# Side-chain edits in an antibody Fv against a GntR family regulator

The starting design was an antibody Fv modelled against a largely helical surface of a regulatory GntR family protein from Pseudonocardiaceae.

Target: MYRQVADDIAAMVKSGELEQGSRLPAEYELMEIYAVSRPTIRSAMAELSKAGVVAVVRGRGTYVKRRS

Starting design: VH: EVQLVQSGAEVKKPGASVKVSCKASGYTAKYDIVHWVRQAPGQGLEWIGYIIPIYGKPTYRRKFQGRVTMTADTSTSTVYMELSSLRSEDTAVYYCARGDLMLPPQENFYWGQGTLVTVSS VL: DVQVTQSPSSLSASVGDRVTITCRSSQSIYYDDGINRLSWYLHKPGKAPQLLIYEVSNRKSGVPDRFSGSGSGTDFTLTISSLQPEDFATYYCQQYHFLLLTFGQGTKVEIK

The predicted pose of the binder on its target:
């Protein structure tokens, strides 16, 4: 489940639906968007961060990383 | 560019139902949300609930639970709000407001033109 | 349940006046990104509500800079620094709370 969420977000970043540098929805909103648990969202964000797709900024949210 | 067009004004008797439509034209996001808000004469804005069309599963304000039904037809980019067991206090202008769940919701809401529903004996 | 209360319910003012409207939420609502998604709307009869301010203090594009928002915790303020003829309308604060919308009861600003 978390890998499906991560893949969907990565695809939207790749397509440009989610712009570089933009802020992702809040964690609770992502839970509603994908109909999954908080741990699943956190695992998806960790996967995306490890892959260099997003940056998790404590107290500021999660942002789409700029591509090199 | 997204535009929301609502169905026309309705006059209903107490106890009847009304079904208001809200059609988006132009491109829509996969993860959109449609809110319904009403304003009765001399009253403020009142939120009714929302539907996330991709799931077809709505959330209603407790006050309306049991009387409101929201549905979506993604093939026509149309959502519907049906309010049953109408009372005179349900007379109001009903608005749909659409947002993209993947974007900040406050700055990306689009509003329909409103639908006047009059409930009179 | 979040309750949102505005003050005053109505006011009379002249063009050029400074107008201040307050909004009190029954709960302090900050998302885990540190942002309170409290908004201010302008509403005129026969028209859809118009967003003025989002996230407490951010002016929507195209909104004149005479409109400003401030506040924190449960107390929020919309200020119109110099009232213009087009500003006579009803103003609503609106708390966005995890996909739920809660509107204040409105503040009608009337010409004196």
């Amino acid at each position: 489940m978390y890998r499906q969420v991560a893949d969907d977000i990565a695809a939207m970043v790749k397509s440009g639906e989610l712009e570089q540098g933009s802020r992702l929805p809040a964690e609770y909103e992502l839970m509603e968007i994908y109909a999954v648990s908080r741990p699943t969202i956190r695992s998806a964000m960790a996967e995306l961060s490890k892959a260099g797709v997003v940056a998790v900024v404590r107290g500021r949210g999660t942002y789409v990383k700029r591509r090199s | 560019e997204v535009q929301l067009v609502q169905s026309g004004a309705e006059v209903k008797k107490p106890g009847a139902s009304v079904k208001v439509s809200c059609k988006a034209s132009g491109y829509t996001a996969k993860y959109d949300i449609v809110h319904w808000v009403r304003q009765a004469p001399g009253q403020g804005l009142e939120w009714i609930g929302y539907i996330i069309p991709i799931y077809g599963k709505p959330t209603y304000r407790r006050k309306f639970q049991g009387r409101v039904t929201m549905t979506a037809d993604t093939s026509t980019s149309t959502v519907y709000m049906e309010l049953s067991s109408l009372r005179s206090e349900d007379t109001a202008v009903y608005y749909c407001a659409r947002g993209d769940l993947m974007l900040p919701p406050q700055e990306n809401f689009y509003w329909g033109q409103g639908t006047l529903v009059t409930v009179s004996s | 349940d979040v309750q949102v209360t505005q003050s005053p319910s109505s006011l009379s003012a002249s063009v050029g006046d400074r107008v201040t409207i307050t909004c009190r939420s029954s709960q302090s609502i900050y998302y885990d990104d540190g942002i309170n998604r409290l908004s201010w709307y302008l509403h005129k009869p026969g028209k859809a509500p118009q967003l003025l301010i989002y996230e407490v203090s951010n002016r929507k594009s195209g909104v004149p800079d005479r409109f400003s928002g401030s506040g924190s915790g449960t107390d929020f303020t919309l200020t119109i620094s110099s009232l213009q003829p087009e500003d006579f309308a009803t103003y609503y604060c609106q708390q966005y709370h995890f996909l739920l919308l809660t509107f204040g009861q409105g503040t009608k600003v009337e010409i004196k």

Binder residues carry HC (heavy chain) or LC (light chain) and are numbered sequentially along each chain; unprefixed residues belong to the target. All structures and effects on binding were computed, not measured.

The heavy chain covered a hydrophobic patch, with HC Y31, HC Y55, HC L101 and HC M102 gathered around target I33, while HC K30 paired with D8. The light chain lay against target Y28, E29 and E32 and formed salt bridges to R23.

## LC F98E

LC F98, in CDR-L3, rested against target Y28. Replacing it with glutamate rendered the binder more potent in the prediction, and this mutant became the running best. The glutamate kept the packing and added a hydrogen bond to Y28, suggesting that a polar partner suited this tyrosine.

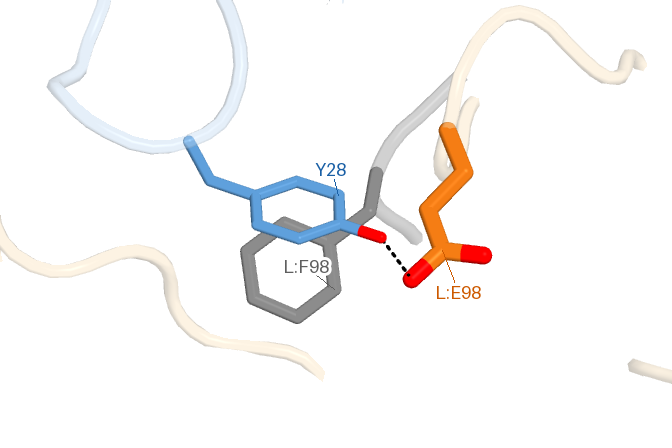
LC F98E beside target Y28, with the old side chain gray, the new one orange and the target residue blue. The close-ups each come from a single predicted structure, whose polar contacts are dashed; the discussion ignores those that don't recur across predictions.

## HC Y31D

HC Y31, in CDR-H1, hydrogen-bonded to target D8 and packed against D8, M12, I33 and Y34. With aspartate introduced, the computed verdict was severe impairment, and the edit was dropped. The mutant could not be placed reliably on the target. A short carboxylate would probably forfeit the ring's packing and repel D8.

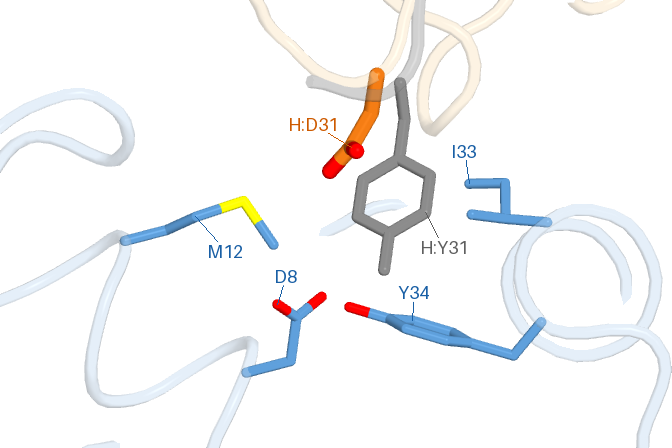
HC Y31D laid onto the earlier design's pose, with target D8, M12, I33 and Y34.

## HC P53V

HC P53, in CDR-H2, had no lasting contact with the target. The takeaway for valine was that predicted binding improved, and the edit joined LC F98E in the running best.

Valine made no lasting contact either. Elsewhere, HC Y55 gained packing against target A35 and LC Y31 a hydrogen bond to E29, while HC Y31 stopped packing against D8 and M12. Removing proline's backbone constraint may have let the loop settle differently.

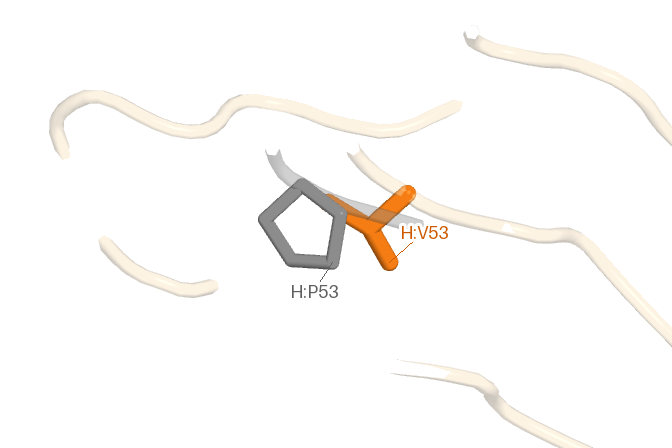
HC P53V, with no target residue near enough to be drawn.

## LC I35R

LC I35, in CDR-L1, lay against target R23. When it became arginine, predicted binding went down, so isoleucine stayed. The arginine kept that packing and hydrogen-bonded to Y63, and LC R37 gained a salt bridge to E29. However, the new positive charge sat near target R23 and R60, and repulsion probably outweighed these gains.

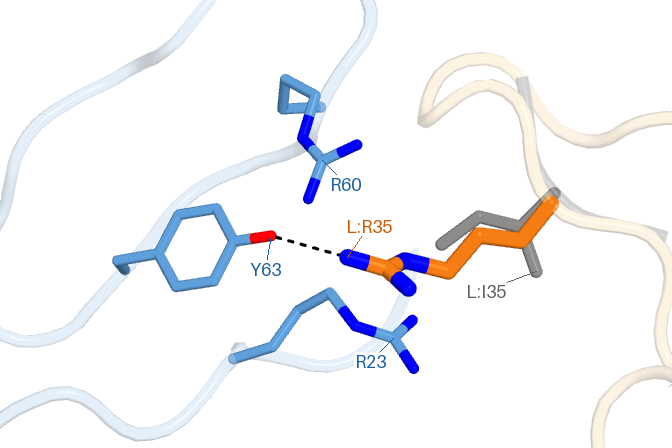
LC I35R with target R23, R60 and Y63.

## LC E98L

In the running best, LC E98 now touched target Y28 without the earlier hydrogen bond. Leucine was predicted to render the binder far less potent and was not kept. It still met Y28, but contacts with E29 from LC Y31 (a hydrogen bond) and LC Y96 (packing) disappeared, and HC Y55 left A35. Glutamate may have helped position the surrounding interface.

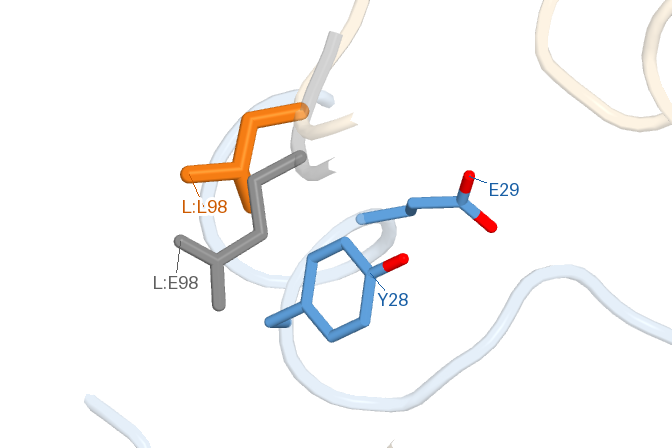
LC E98L with target Y28 and E29.

## HC L101H

HC L101, in CDR-H3, packed against target I33. Once histidine was introduced, the modelled verdict was a large impairment, and leucine was retained. No dependable binding pose emerged. A flat, polar imidazole was presumably a poor substitute for leucine against an aliphatic side chain.

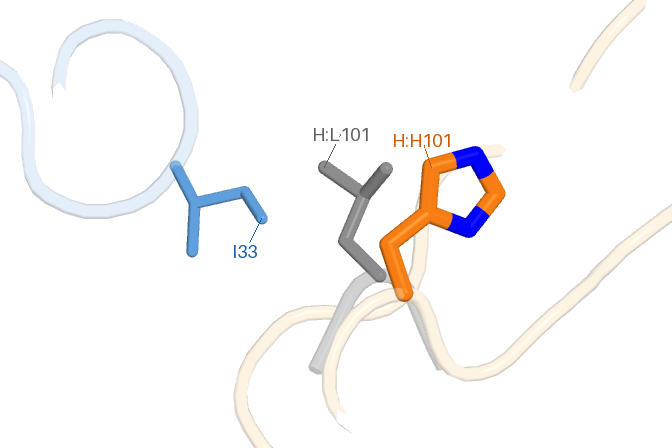
HC L101H with target I33.

## HC Y55F

HC Y55, in CDR-H2, hydrogen-bonded to the backbone of target I33 and lay against I33 and A35. With phenylalanine, predicted binding deteriorated sharply, and the edit was set aside. The mutant's placement was uncertain. Since only the hydroxyl had been removed, its bond to the backbone was probably an important anchor.

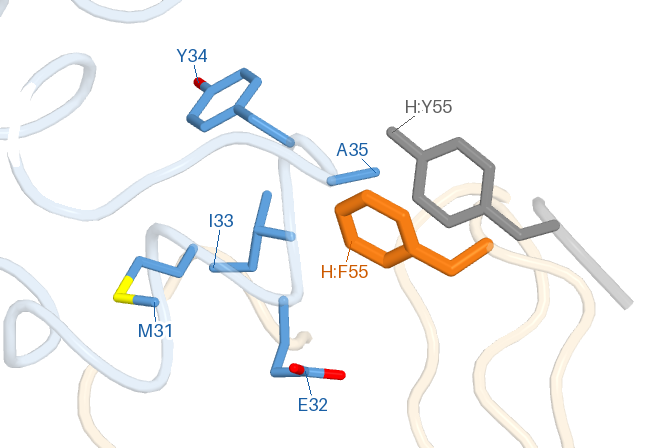
HC Y55F laid onto the earlier design's pose, with target M31, E32, I33, Y34 and A35.

## HC Y31D with HC P53V present

In this background, HC Y31 bonded to target D8 and packed against I33 and Y34. When it was changed to aspartate, computed binding fell steeply, leaving the running best unchanged. Again no reliable pose was found, consistent with a need for the aromatic ring and a penalty for negative charge beside D8.

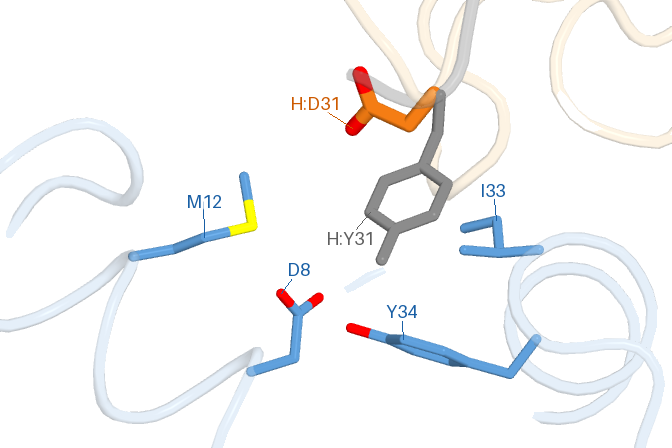
HC Y31D superposed on the earlier design's pose, with target D8, M12, I33 and Y34.

## LC E55Q

LC E55, in CDR-L2, formed a salt bridge with target R23. Glutamine left the binder less potent in the model and was not adopted. Similar in size but neutral, it held no steady contact, which suggested that the charge mattered. Among other shifts, LC I35 lost its packing against R23 and LC D32 took up a salt bridge to it, apparently without making up the loss.

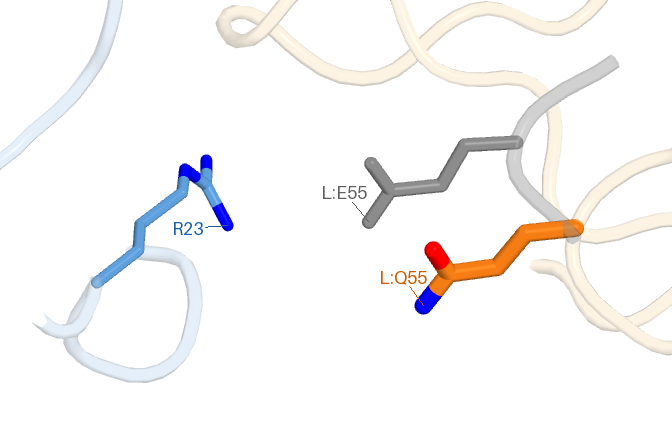
LC E55Q with target R23.

## LC E98N

LC E98, resting on target Y28, was next changed to asparagine. The predicted verdict was impairment, and glutamate remained. Asparagine still touched Y28, but LC Y31 lost its hydrogen bond to E29, and HC M102 traded contact with L18 for I9. Polarity alone seemed insufficient; glutamate's length or charge may have been needed.

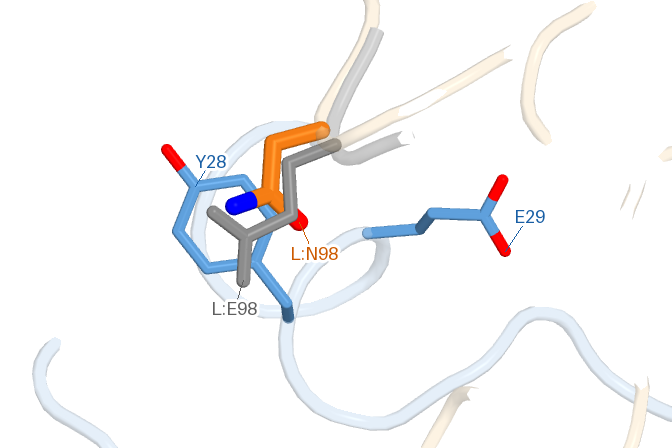
LC E98N with target Y28 and E29.

## HC M102Y

HC M102, in CDR-H3, nestled among target M12, L18, P25, L30, I33 and Y34. The takeaway for tyrosine was a large deterioration in predicted binding, so methionine stayed. Tyrosine reached the same residues and added a hydrogen bond to Y34, but LC Y31 lost packing against E29 and LC I35 against R23. A rigid ring may have fitted this hydrophobic site only by disturbing contacts elsewhere.

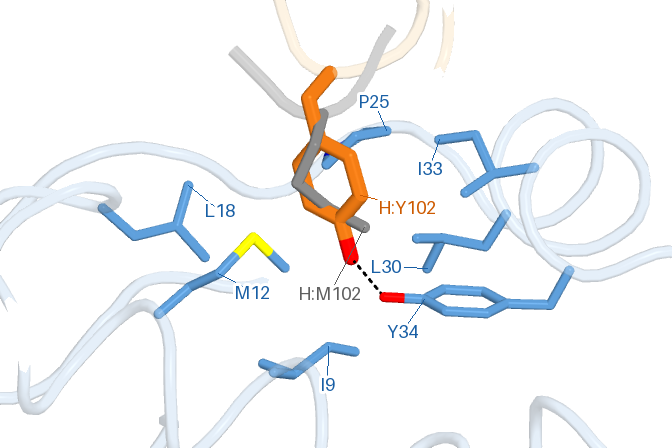
HC M102Y among target I9, M12, L18, P25, L30, I33 and Y34.

## HC M102W

Tryptophan then replaced HC M102 in the same hydrophobic cluster. Modelled binding went down, and the mutant was discarded. The local contacts persisted and new ones formed at the edges, including a salt bridge from LC D32 to target R42. However, HC K30 switched from D8 to E17, and HC Y31 lost its hold on D8 and Y34. Because the larger tryptophan cost less than tyrosine, methionine's advantage probably lay in flexibility more than size.

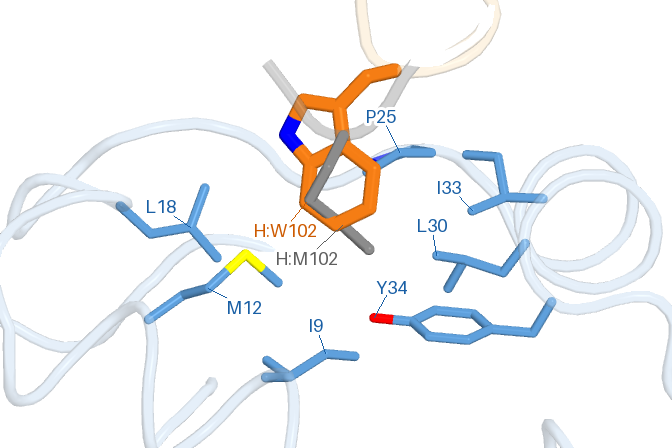
HC M102W among target I9, M12, L18, P25, L30, I33 and Y34.

## LC E98I

Isoleucine took the place of LC E98 against target Y28. It was expected to render the binder less potent and was not carried forward. It touched both Y28 and E32, and LC R37 paired with E29, but HC Y55 left A35. As with leucine and asparagine, the hydrogen bond from LC Y31 to E29 vanished, a possible shared cause.

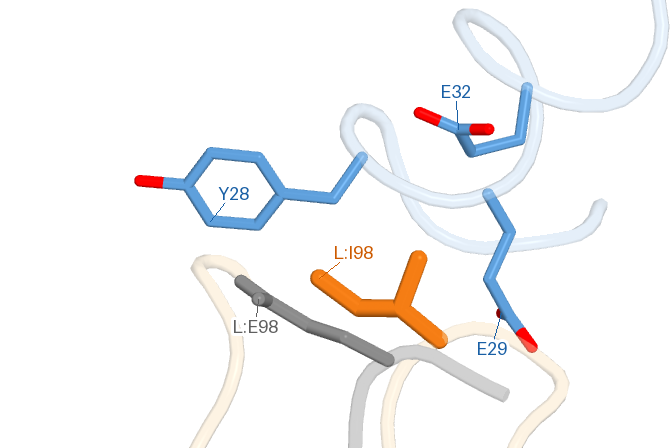
LC E98I with target Y28, E29 and E32.

## HC Y31H

HC Y31, the partner of target D8, I33 and Y34, was changed to histidine. The computed verdict was severe impairment, and tyrosine was kept. Histidine preserved those direct contacts, yet among other rearrangements HC Y55 lost its bond to the I33 backbone and its packing against A35. The larger tyrosine ring may have helped hold the neighbouring loop in register.

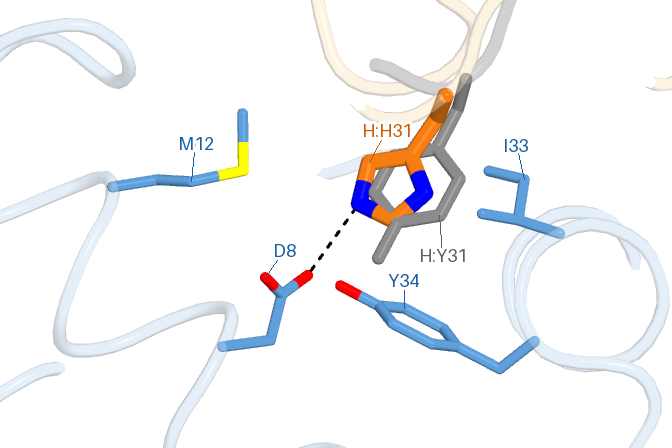
HC Y31H with target D8, M12, I33 and Y34.

## HC I52L

HC I52, in CDR-H2, only grazed target E32. With leucine, predicted binding improved, and the edit entered the running best. Leucine brushed E32 just as lightly, so the contacts did not explain the gain.

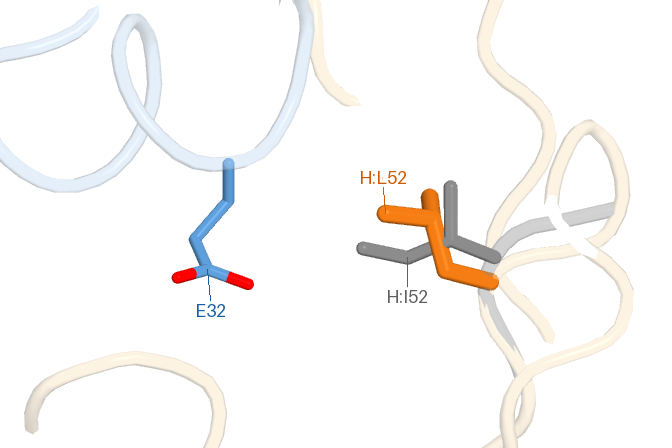
HC I52L with target E32.

## LC F98E + HC P53V + HC I52L

The best design overall combined these edits. Its interface was modelled with confidence, and its predicted binding was far better than that of the start.

Final design: VH: EVQLVQSGAEVKKPGASVKVSCKASGYTAKYDIVHWVRQAPGQGLEWIGYILVIYGKPTYRRKFQGRVTMTADTSTSTVYMELSSLRSEDTAVYYCARGDLMLPPQENFYWGQGTLVTVSS VL: DVQVTQSPSSLSASVGDRVTITCRSSQSIYYDDGINRLSWYLHKPGKAPQLLIYEVSNRKSGVPDRFSGSGSGTDFTLTISSLQPEDFATYYCQQYHELLLTFGQGTKVEIK

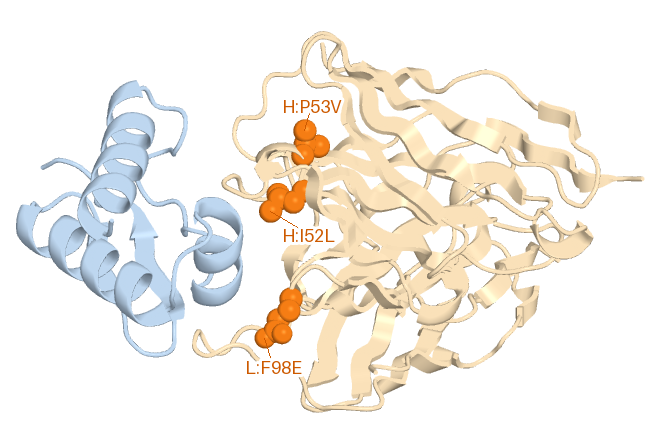
The final complex, with the target pale blue, the binder pale orange and the side chains that differ from the start as orange spheres.

The predictions favored a heavy chain fitted closely around target I33: tyrosine at HC 31 to pack and bond to D8, tyrosine at HC 55 to reach the backbone, aliphatic leucine at HC 101, and flexible methionine at HC 102. Nearby, they preferred leucine at HC 52 and valine at HC 53, despite little or no direct contact. On the light chain, they favored glutamate at LC 55 opposite target R23, glutamate at LC 98 beside Y28, and uncharged isoleucine at LC 35.

They disfavored aspartate or histidine at HC 31, histidine at HC 101, loss of the HC Y55 hydroxyl, aromatic rings at HC 102, neutral replacements for either glutamate, and added positive charge near target R23 and R60. Keeping or adding a local contact often did not preserve predicted binding when the rest of the interface shifted.